# Sequence Changes in a Helical Minibinder against a Putative Phosphoenolpyruvate Synthase Regulatory Protein

The surface covered by the binder is formed mainly by helices of the target, a putative bacterial phosphoenolpyruvate synthase regulatory protein. It combines greasy and aromatic side chains with arginines, and acidic loop residues lie along one side. The binder is a 77-residue minibinder built from four helices. The structures were modelled, and each change in binding reflects a structure prediction model's rating of that variant's interface; nothing was measured.

Target sequence: MTRSVFYVSDGTGITAETLGHTLLTQFEQIHFNTVSLPFINSKEKMDWAVQRINRAAQSDGEPPLVFSTLVDARRREELAHCRGLIFDFFDAFTPRLEEVLGVTAQHVAGRSHGMGNMRTYAERMDALHFAIQNDDGATTRDYPNADVVVMGVSRTGKTPTCMYLALNYGIRAANYPLADDDFDRGTLPASLEPYRKKLFGLTVDAERLHQIRTERRPNSQYASVEQCNKELKAVERMLKREGIPCLNITQMSVEEIAAQLMQQAALMRRI

Starting design sequence: SKREIFLAFKKIYLELYEEAKKEGRSDEEFIEIVKRQLLSLDKKRPNPKTQDALELAEMGTTEEKIDILVRGIALIV

In the starting model, helix 1 of the binder supplied much of the contact. Its I5, F9, I12, Y13 and L16 lay against a target surface that included Y121, M125, P160, M163, Y164 and L167, while binder E15 and E19 paired with target R124. From helix 2, L41 met target I132 and M163, and K44 reached the nearby backbone and D136. The binder's R45 paired with target D135. Helices 3 and 4 touched a separate region around target F39 and W48. This design was the first reference.

## 1. E19Q

The first variant carried the substitution E19Q in helix 1. Predicted binding was improved, and the variant became the new reference. E19 had bonded to the backbone of target Y121 and formed a salt bridge with target R124. Q19 gave up the salt bridge, but hydrogen-bonded to R124 and to the backbone of R119, and rested against the ring of Y121. A neutral amide may simply have suited this mixed polar and aromatic spot better than a full charge.

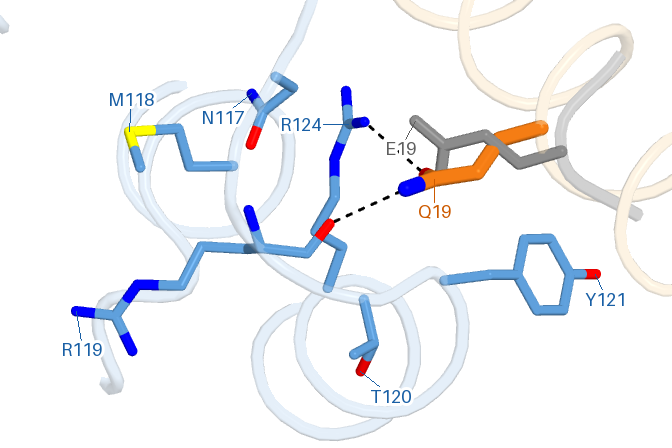
Close-up of E19Q, with the old side chain in gray, the new one in orange and target residues including R119, Y121 and R124 in blue. In every panel, a dashed line is a polar contact in that particular model; the text follows the consensus of the predictions, so the two can differ.

## 2. R25K and Q37R

Two substitutions were combined here: R25K, in the loop after helix 1, and Q37R, in helix 2. Predicted binding was reduced, so the E19Q design remained the reference. R25 had lain against target Y121, and Q37 against target L128 and I132; neither replacement kept a steady contact. The modelled pose also shifted, and binder I5 and F9 lost their contact with target P160. The bulk and charge of R37 may have fitted poorly beside the greasy L128 and I132, but this pair could not separate the two effects.

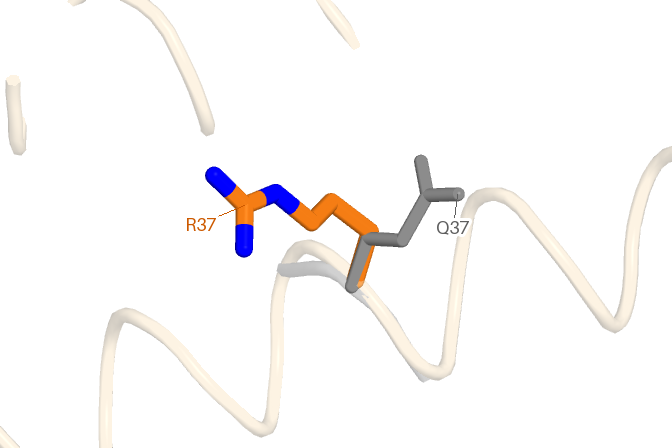
Close-up of Q37R, with the old binder laid onto the new pose and no target residue close enough to be drawn.

## 3. I12G

In helix 1, I12G replaced a branched greasy side chain with a single hydrogen. Predicted binding was improved, and the reference now carried both E19Q and I12G. I12 had rested against target Y164, L167 and N168, whereas G12 only grazed the last two. Around it, binder A8 gained contact with target Y164, Y13 with L128, and F30 with M125. The smaller residue may have relieved crowding and let its neighbors settle closer, although the direct contacts alone would not have suggested a gain.

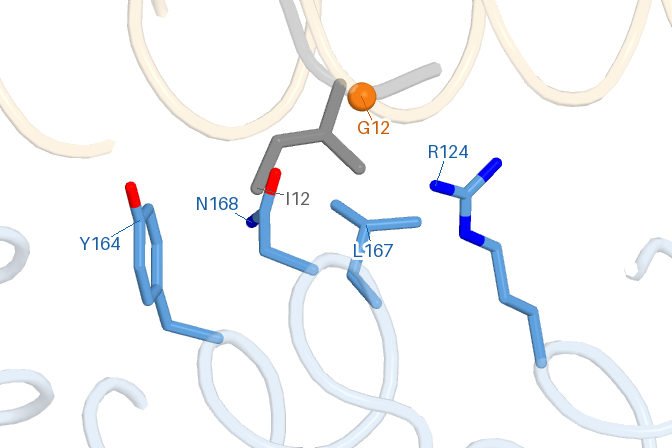
Close-up of I12G, showing target residues R124, Y164, L167 and N168.

## 4. K49N

The next substitution, K49N, fell in helix 3. Predicted binding was essentially unchanged, and the reference was kept. The side chain of K49 had bonded to the backbone of target T34; the shorter N49 made only slight contact with T34 and V35. This polar contact therefore seemed to contribute little to the predicted interface.

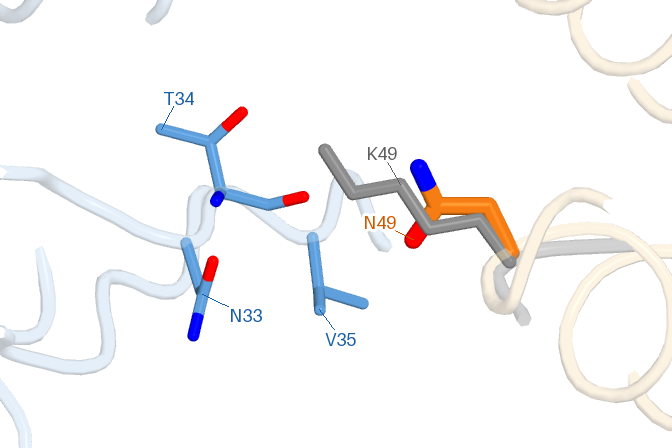
Close-up of K49N, showing target residues N33, T34 and V35.

## 5. L41E and E63D

This variant joined L41E in helix 2 to E63D in helix 4. Predicted binding was sharply reduced, and the reference stood. L41 had been in contact with target I132 and M163. E41 lost both and placed a negative charge near target D135, also negative. Binder R45 gave up its salt bridge with D135, while K44 formed one there in place of backbone bonds. Position 63 had no steady target contact before or after, so the likelier source of the loss was charge replacing a greasy side chain at position 41, though the pair did not prove it.

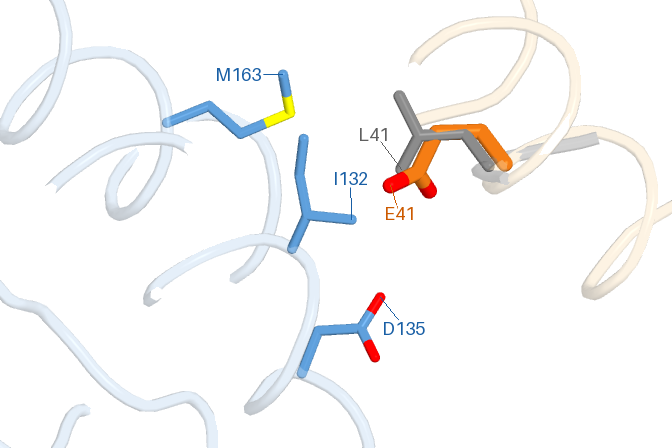
Close-up of L41E, showing target residues I132, D135 and M163.

## 6. K10T and L16F

Both substitutions, K10T and L16F, lay in helix 1. Predicted binding was reduced, and the reference did not change. K10 had only brushed target T12, and T10 lost even that. L16 had lain against target Y121, R124 and L167; the larger F16 kept these and added M125 and L128. Meanwhile, binder Y13 lost L128, F30 lost M125, and L41 lost M163. The bulkier ring may have displaced useful neighbors, but K10T could not be excluded as a contributor.

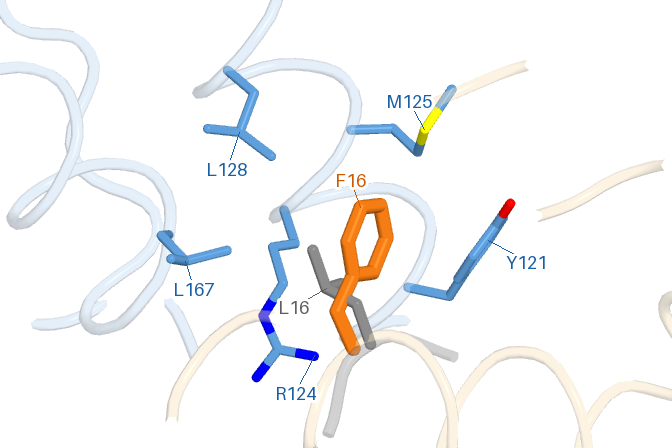
Close-up of L16F, showing target residues Y121, R124, M125, L128 and L167.

## 7. Y13M

A single substitution in helix 1, Y13M, exchanged an aromatic ring for a flexible, greasy chain. Predicted binding was sharply reduced, leaving the reference in place. Y13 had rested against target L128 and L167. The variant's placement on the target was too uncertain for its contacts to be interpreted. Loss of the ring's broad, rigid surface offers a plausible reason.

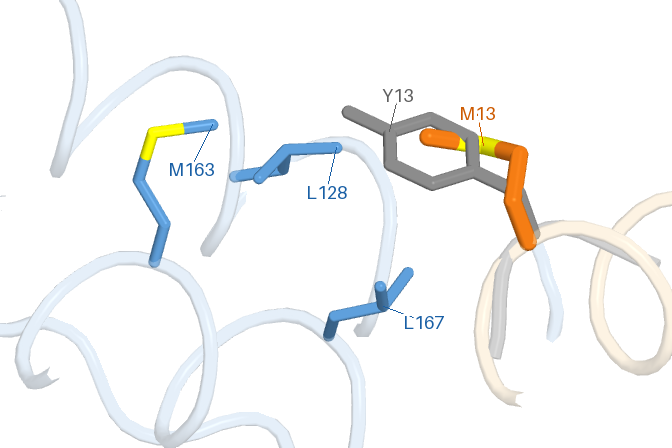
Close-up of Y13M, showing target residues L128, M163 and L167.

## 8. G12I and Q19K

Here G12I restored the original isoleucine in helix 1, and Q19K put a positive charge further along the same helix. Predicted binding was sharply reduced, and the reference was retained. I12 regained target Y164, L167 and N168, yet binder Y13 lost L128. K19 gave up the contacts of Q19 with target R119 and Y121 and sat near R124, which is also positive. Renewed crowding and charge repulsion could each have contributed; the variant did not divide the loss between them.

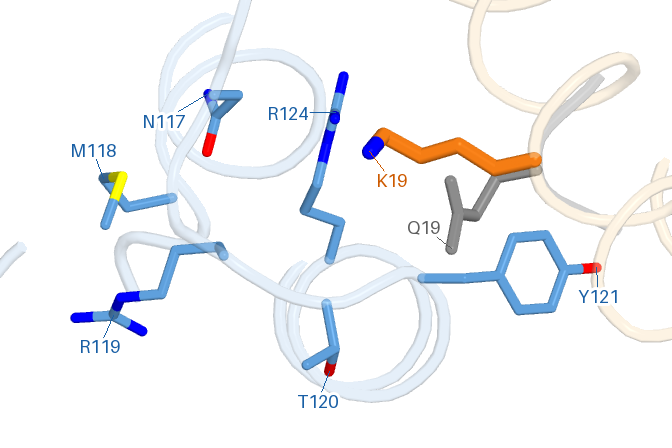
Close-up of Q19K, showing target residues R119, Y121 and R124 among those nearby.

## 9. K2R

K2R, near the start of helix 1, kept the positive charge and changed the group carrying it. Predicted binding was about the same, so the reference was not replaced. K2 had been close to target R216, and R2 moved close to target R155. One unfavorable pairing of positive charges was thus exchanged for another, which fits the lack of change.

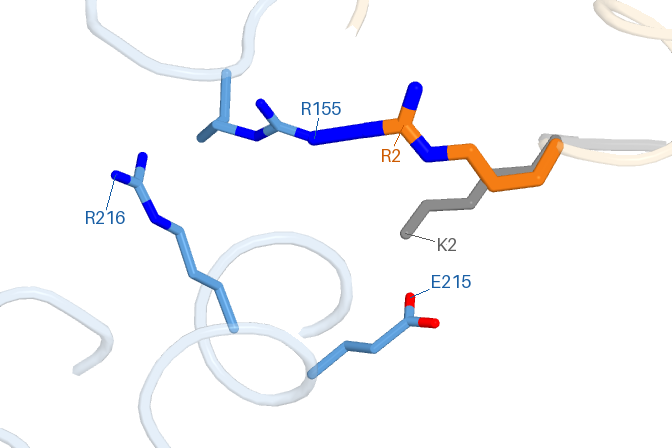
Close-up of K2R, showing target residues R155, E215 and R216.

## 10. Q37R and D67M

Q37R returned in helix 2, now accompanied by D67M in helix 4. Predicted binding was sharply reduced, and the reference held. Q37 had rested against target I132, and D67 against target F39. The variant had no dependable placement, so its new contacts could not be read. The result again cast doubt on a bulky positive charge at position 37, without clearing D67M.

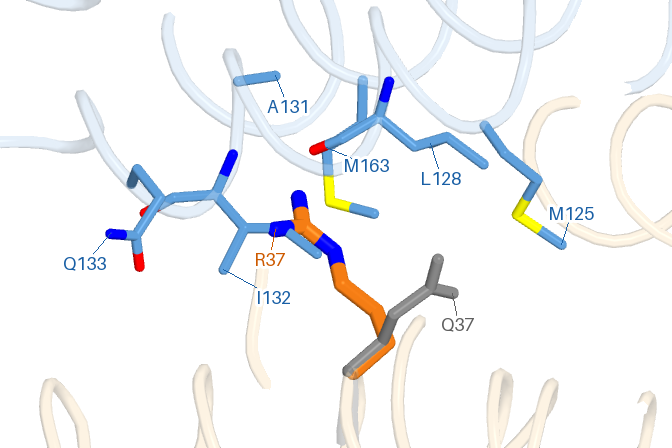
Close-up of Q37R, with the variant laid onto the earlier design's pose and target residues including L128, I132 and M163 shown.

## 11. E23K and G60L

E23K reversed a charge at the end of helix 1, while G60L added a greasy side chain to the loop before helix 4. Predicted binding was sharply reduced, and the reference was unaltered. K23 still lay against target Y121, as E23 had, and L60 gained contact with target F39 and K45. Elsewhere, binder K44 exchanged backbone bonds at target Q133 and D135 for a salt bridge with D136, and R45 lost its contact with T159. These changes did not clearly explain so large a loss or identify its source.

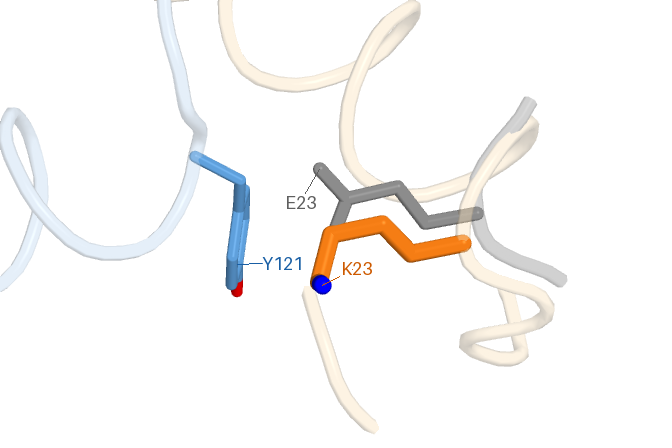
Close-up of E23K, showing target residue Y121.

## 12. L41K

L41K tested a positive charge at the helix 2 position that had earlier received a negative one. Predicted binding was reduced, and the reference remained. K41 formed a salt bridge with target D135 and kept I132, but lost M163. Binder R45 lost its own salt bridge with D135, and K44 lost its backbone bonds at Q133 and D135. A charged side chain was probably a poor substitute for a greasy one here, even with an opposite charge in reach.

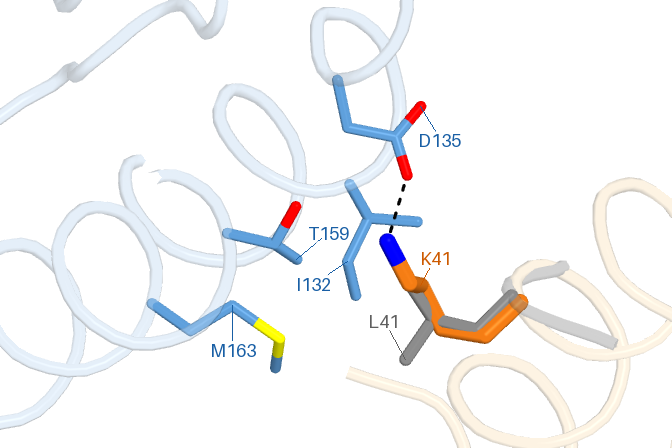
Close-up of L41K, showing target residues I132, D135, T159 and M163.

## 13. S40E and G60K

The paired substitutions were S40E in helix 2 and G60K in the loop before helix 4. Predicted binding was improved, and both were carried forward in the new reference. E40 only skimmed target I132 and Q133, much as S40 had skimmed I132. G60 had made slight contact with target K45, and K60 made none that was steady. The direct contacts did not explain the gain, nor could it be assigned to either substitution.

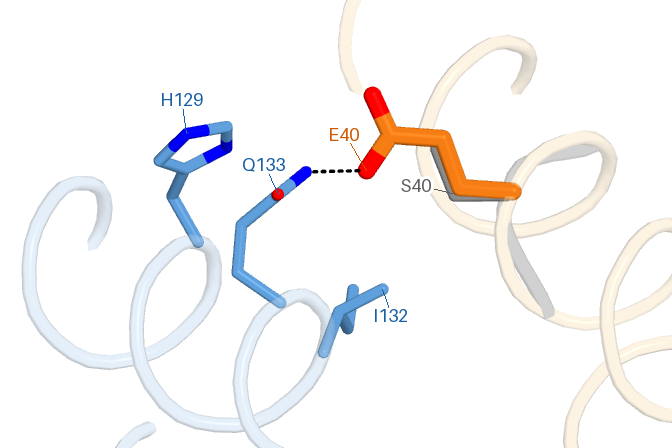
Close-up of S40E, with the old binder laid onto the new pose and target residues H129, I132 and Q133 shown.

## 14. K11L

In helix 1, K11L replaced a charged side chain with a greasy one. Predicted binding was more or less unchanged, and the reference was kept. K11 had no steady target contact, and L11 only grazed target P38. With so little contact either way, a small effect was unsurprising.

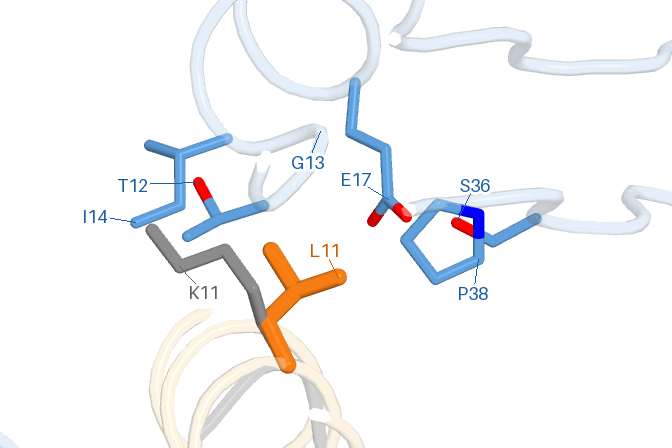
Close-up of K11L, with the old binder laid onto the new pose and target residues including T12, E17 and P38 shown.

## 15. R25K

R25K was now tried alone in the loop after helix 1. Predicted binding was again about level with the reference, which stayed as it was. Both R25 and K25 rested against target Y121, and binder E23 joined them there. Retaining the positive charge and a long side chain probably preserved what mattered at this position.

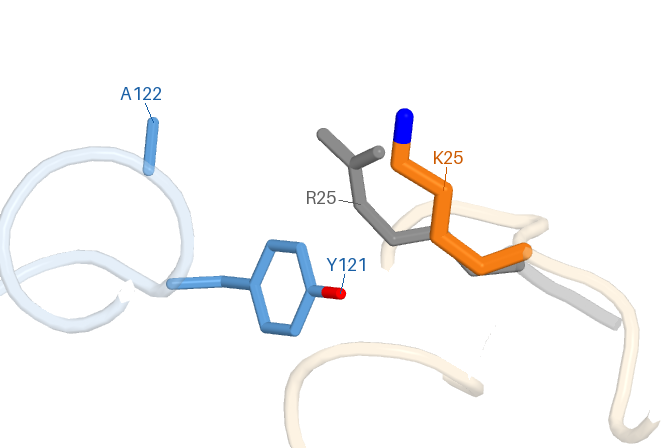
Close-up of R25K, showing target residues Y121 and A122.

## 16. L75P

L75P placed a proline near the end of helix 4. Predicted binding was sharply reduced, and the reference was not displaced. Both L75 and P75 only grazed target R216, but binder I5 lost target P160 and K44 lost its bond to the backbone of D135. Proline disfavors helical structure, so the harm may have come through the binder's shape rather than direct contact.

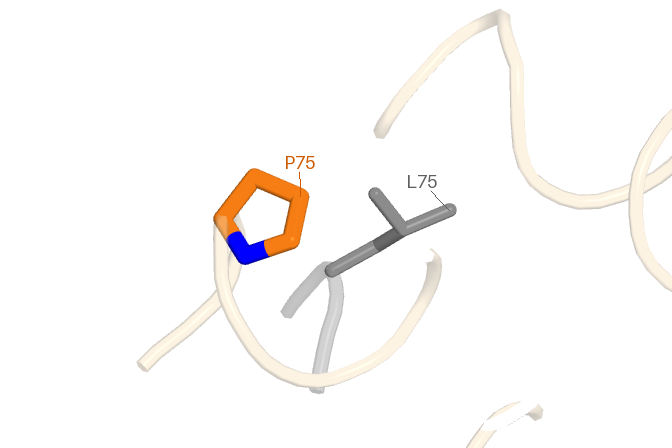
Close-up of L75P, with no target residue close enough to be drawn.

## The final design

The best design overall was the variant from section 13, which combined E19Q, I12G, S40E and G60K. Its predicted binding was greatly improved over the starting design, and its modelled interface was confident.

Final design sequence: SKREIFLAFKKGYLELYEQAKKEGRSDEEFIEIVKRQLLELDKKRPNPKTQDALELAEMKTTEEKIDILVRGIALIV

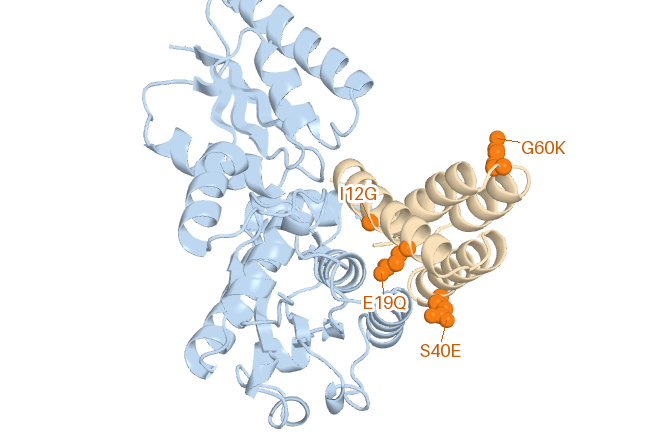
The whole final complex, with the target in pale blue, the binder in pale orange and the side chains that differ from the start as orange spheres.

## What this target wants from a binder

The predictions favor a greasy and aromatic face on helix 1. In the final model, binder I5, F9, Y13 and L16 cover a target surface that includes Y121, M125, P160, M163, Y164 and L167. Y13 should stay aromatic, since methionine alone cost a great deal. L16 is best left as leucine, though the evidence against phenylalanine came with K10T. Position 12 favors glycine over isoleucine: removing the side chain helped by itself, and restoring it beside Q19K coincided with a large loss.

Near target R119, Y121 and R124, position 19 favors a neutral side chain that can hydrogen-bond. Glutamine improved on glutamate; lysine looks unwise, but was tested only alongside G12I. At position 25, arginine and lysine served about equally well against Y121.

On helix 2, L41 should remain greasy to meet target I132 and M163. Lysine alone weakened predicted binding, and glutamate, paired with E63D, did so more severely. Q37 is best kept, because arginine accompanied a loss in both pairs that contained it. Binder K44 and R45 suit the polar edge, where they reach target backbone and D135.

Away from the main contacts, K2R, K11L and K49N changed little. S40E and G60K helped together for reasons the contacts do not show, while G60L appeared only in a poor pair with E23K. Proline is best avoided at position 75 in helix 4. Overall, the predictions favor preserving the greasy core, giving it room at position 12, and matching polar groups to the target's charged edge.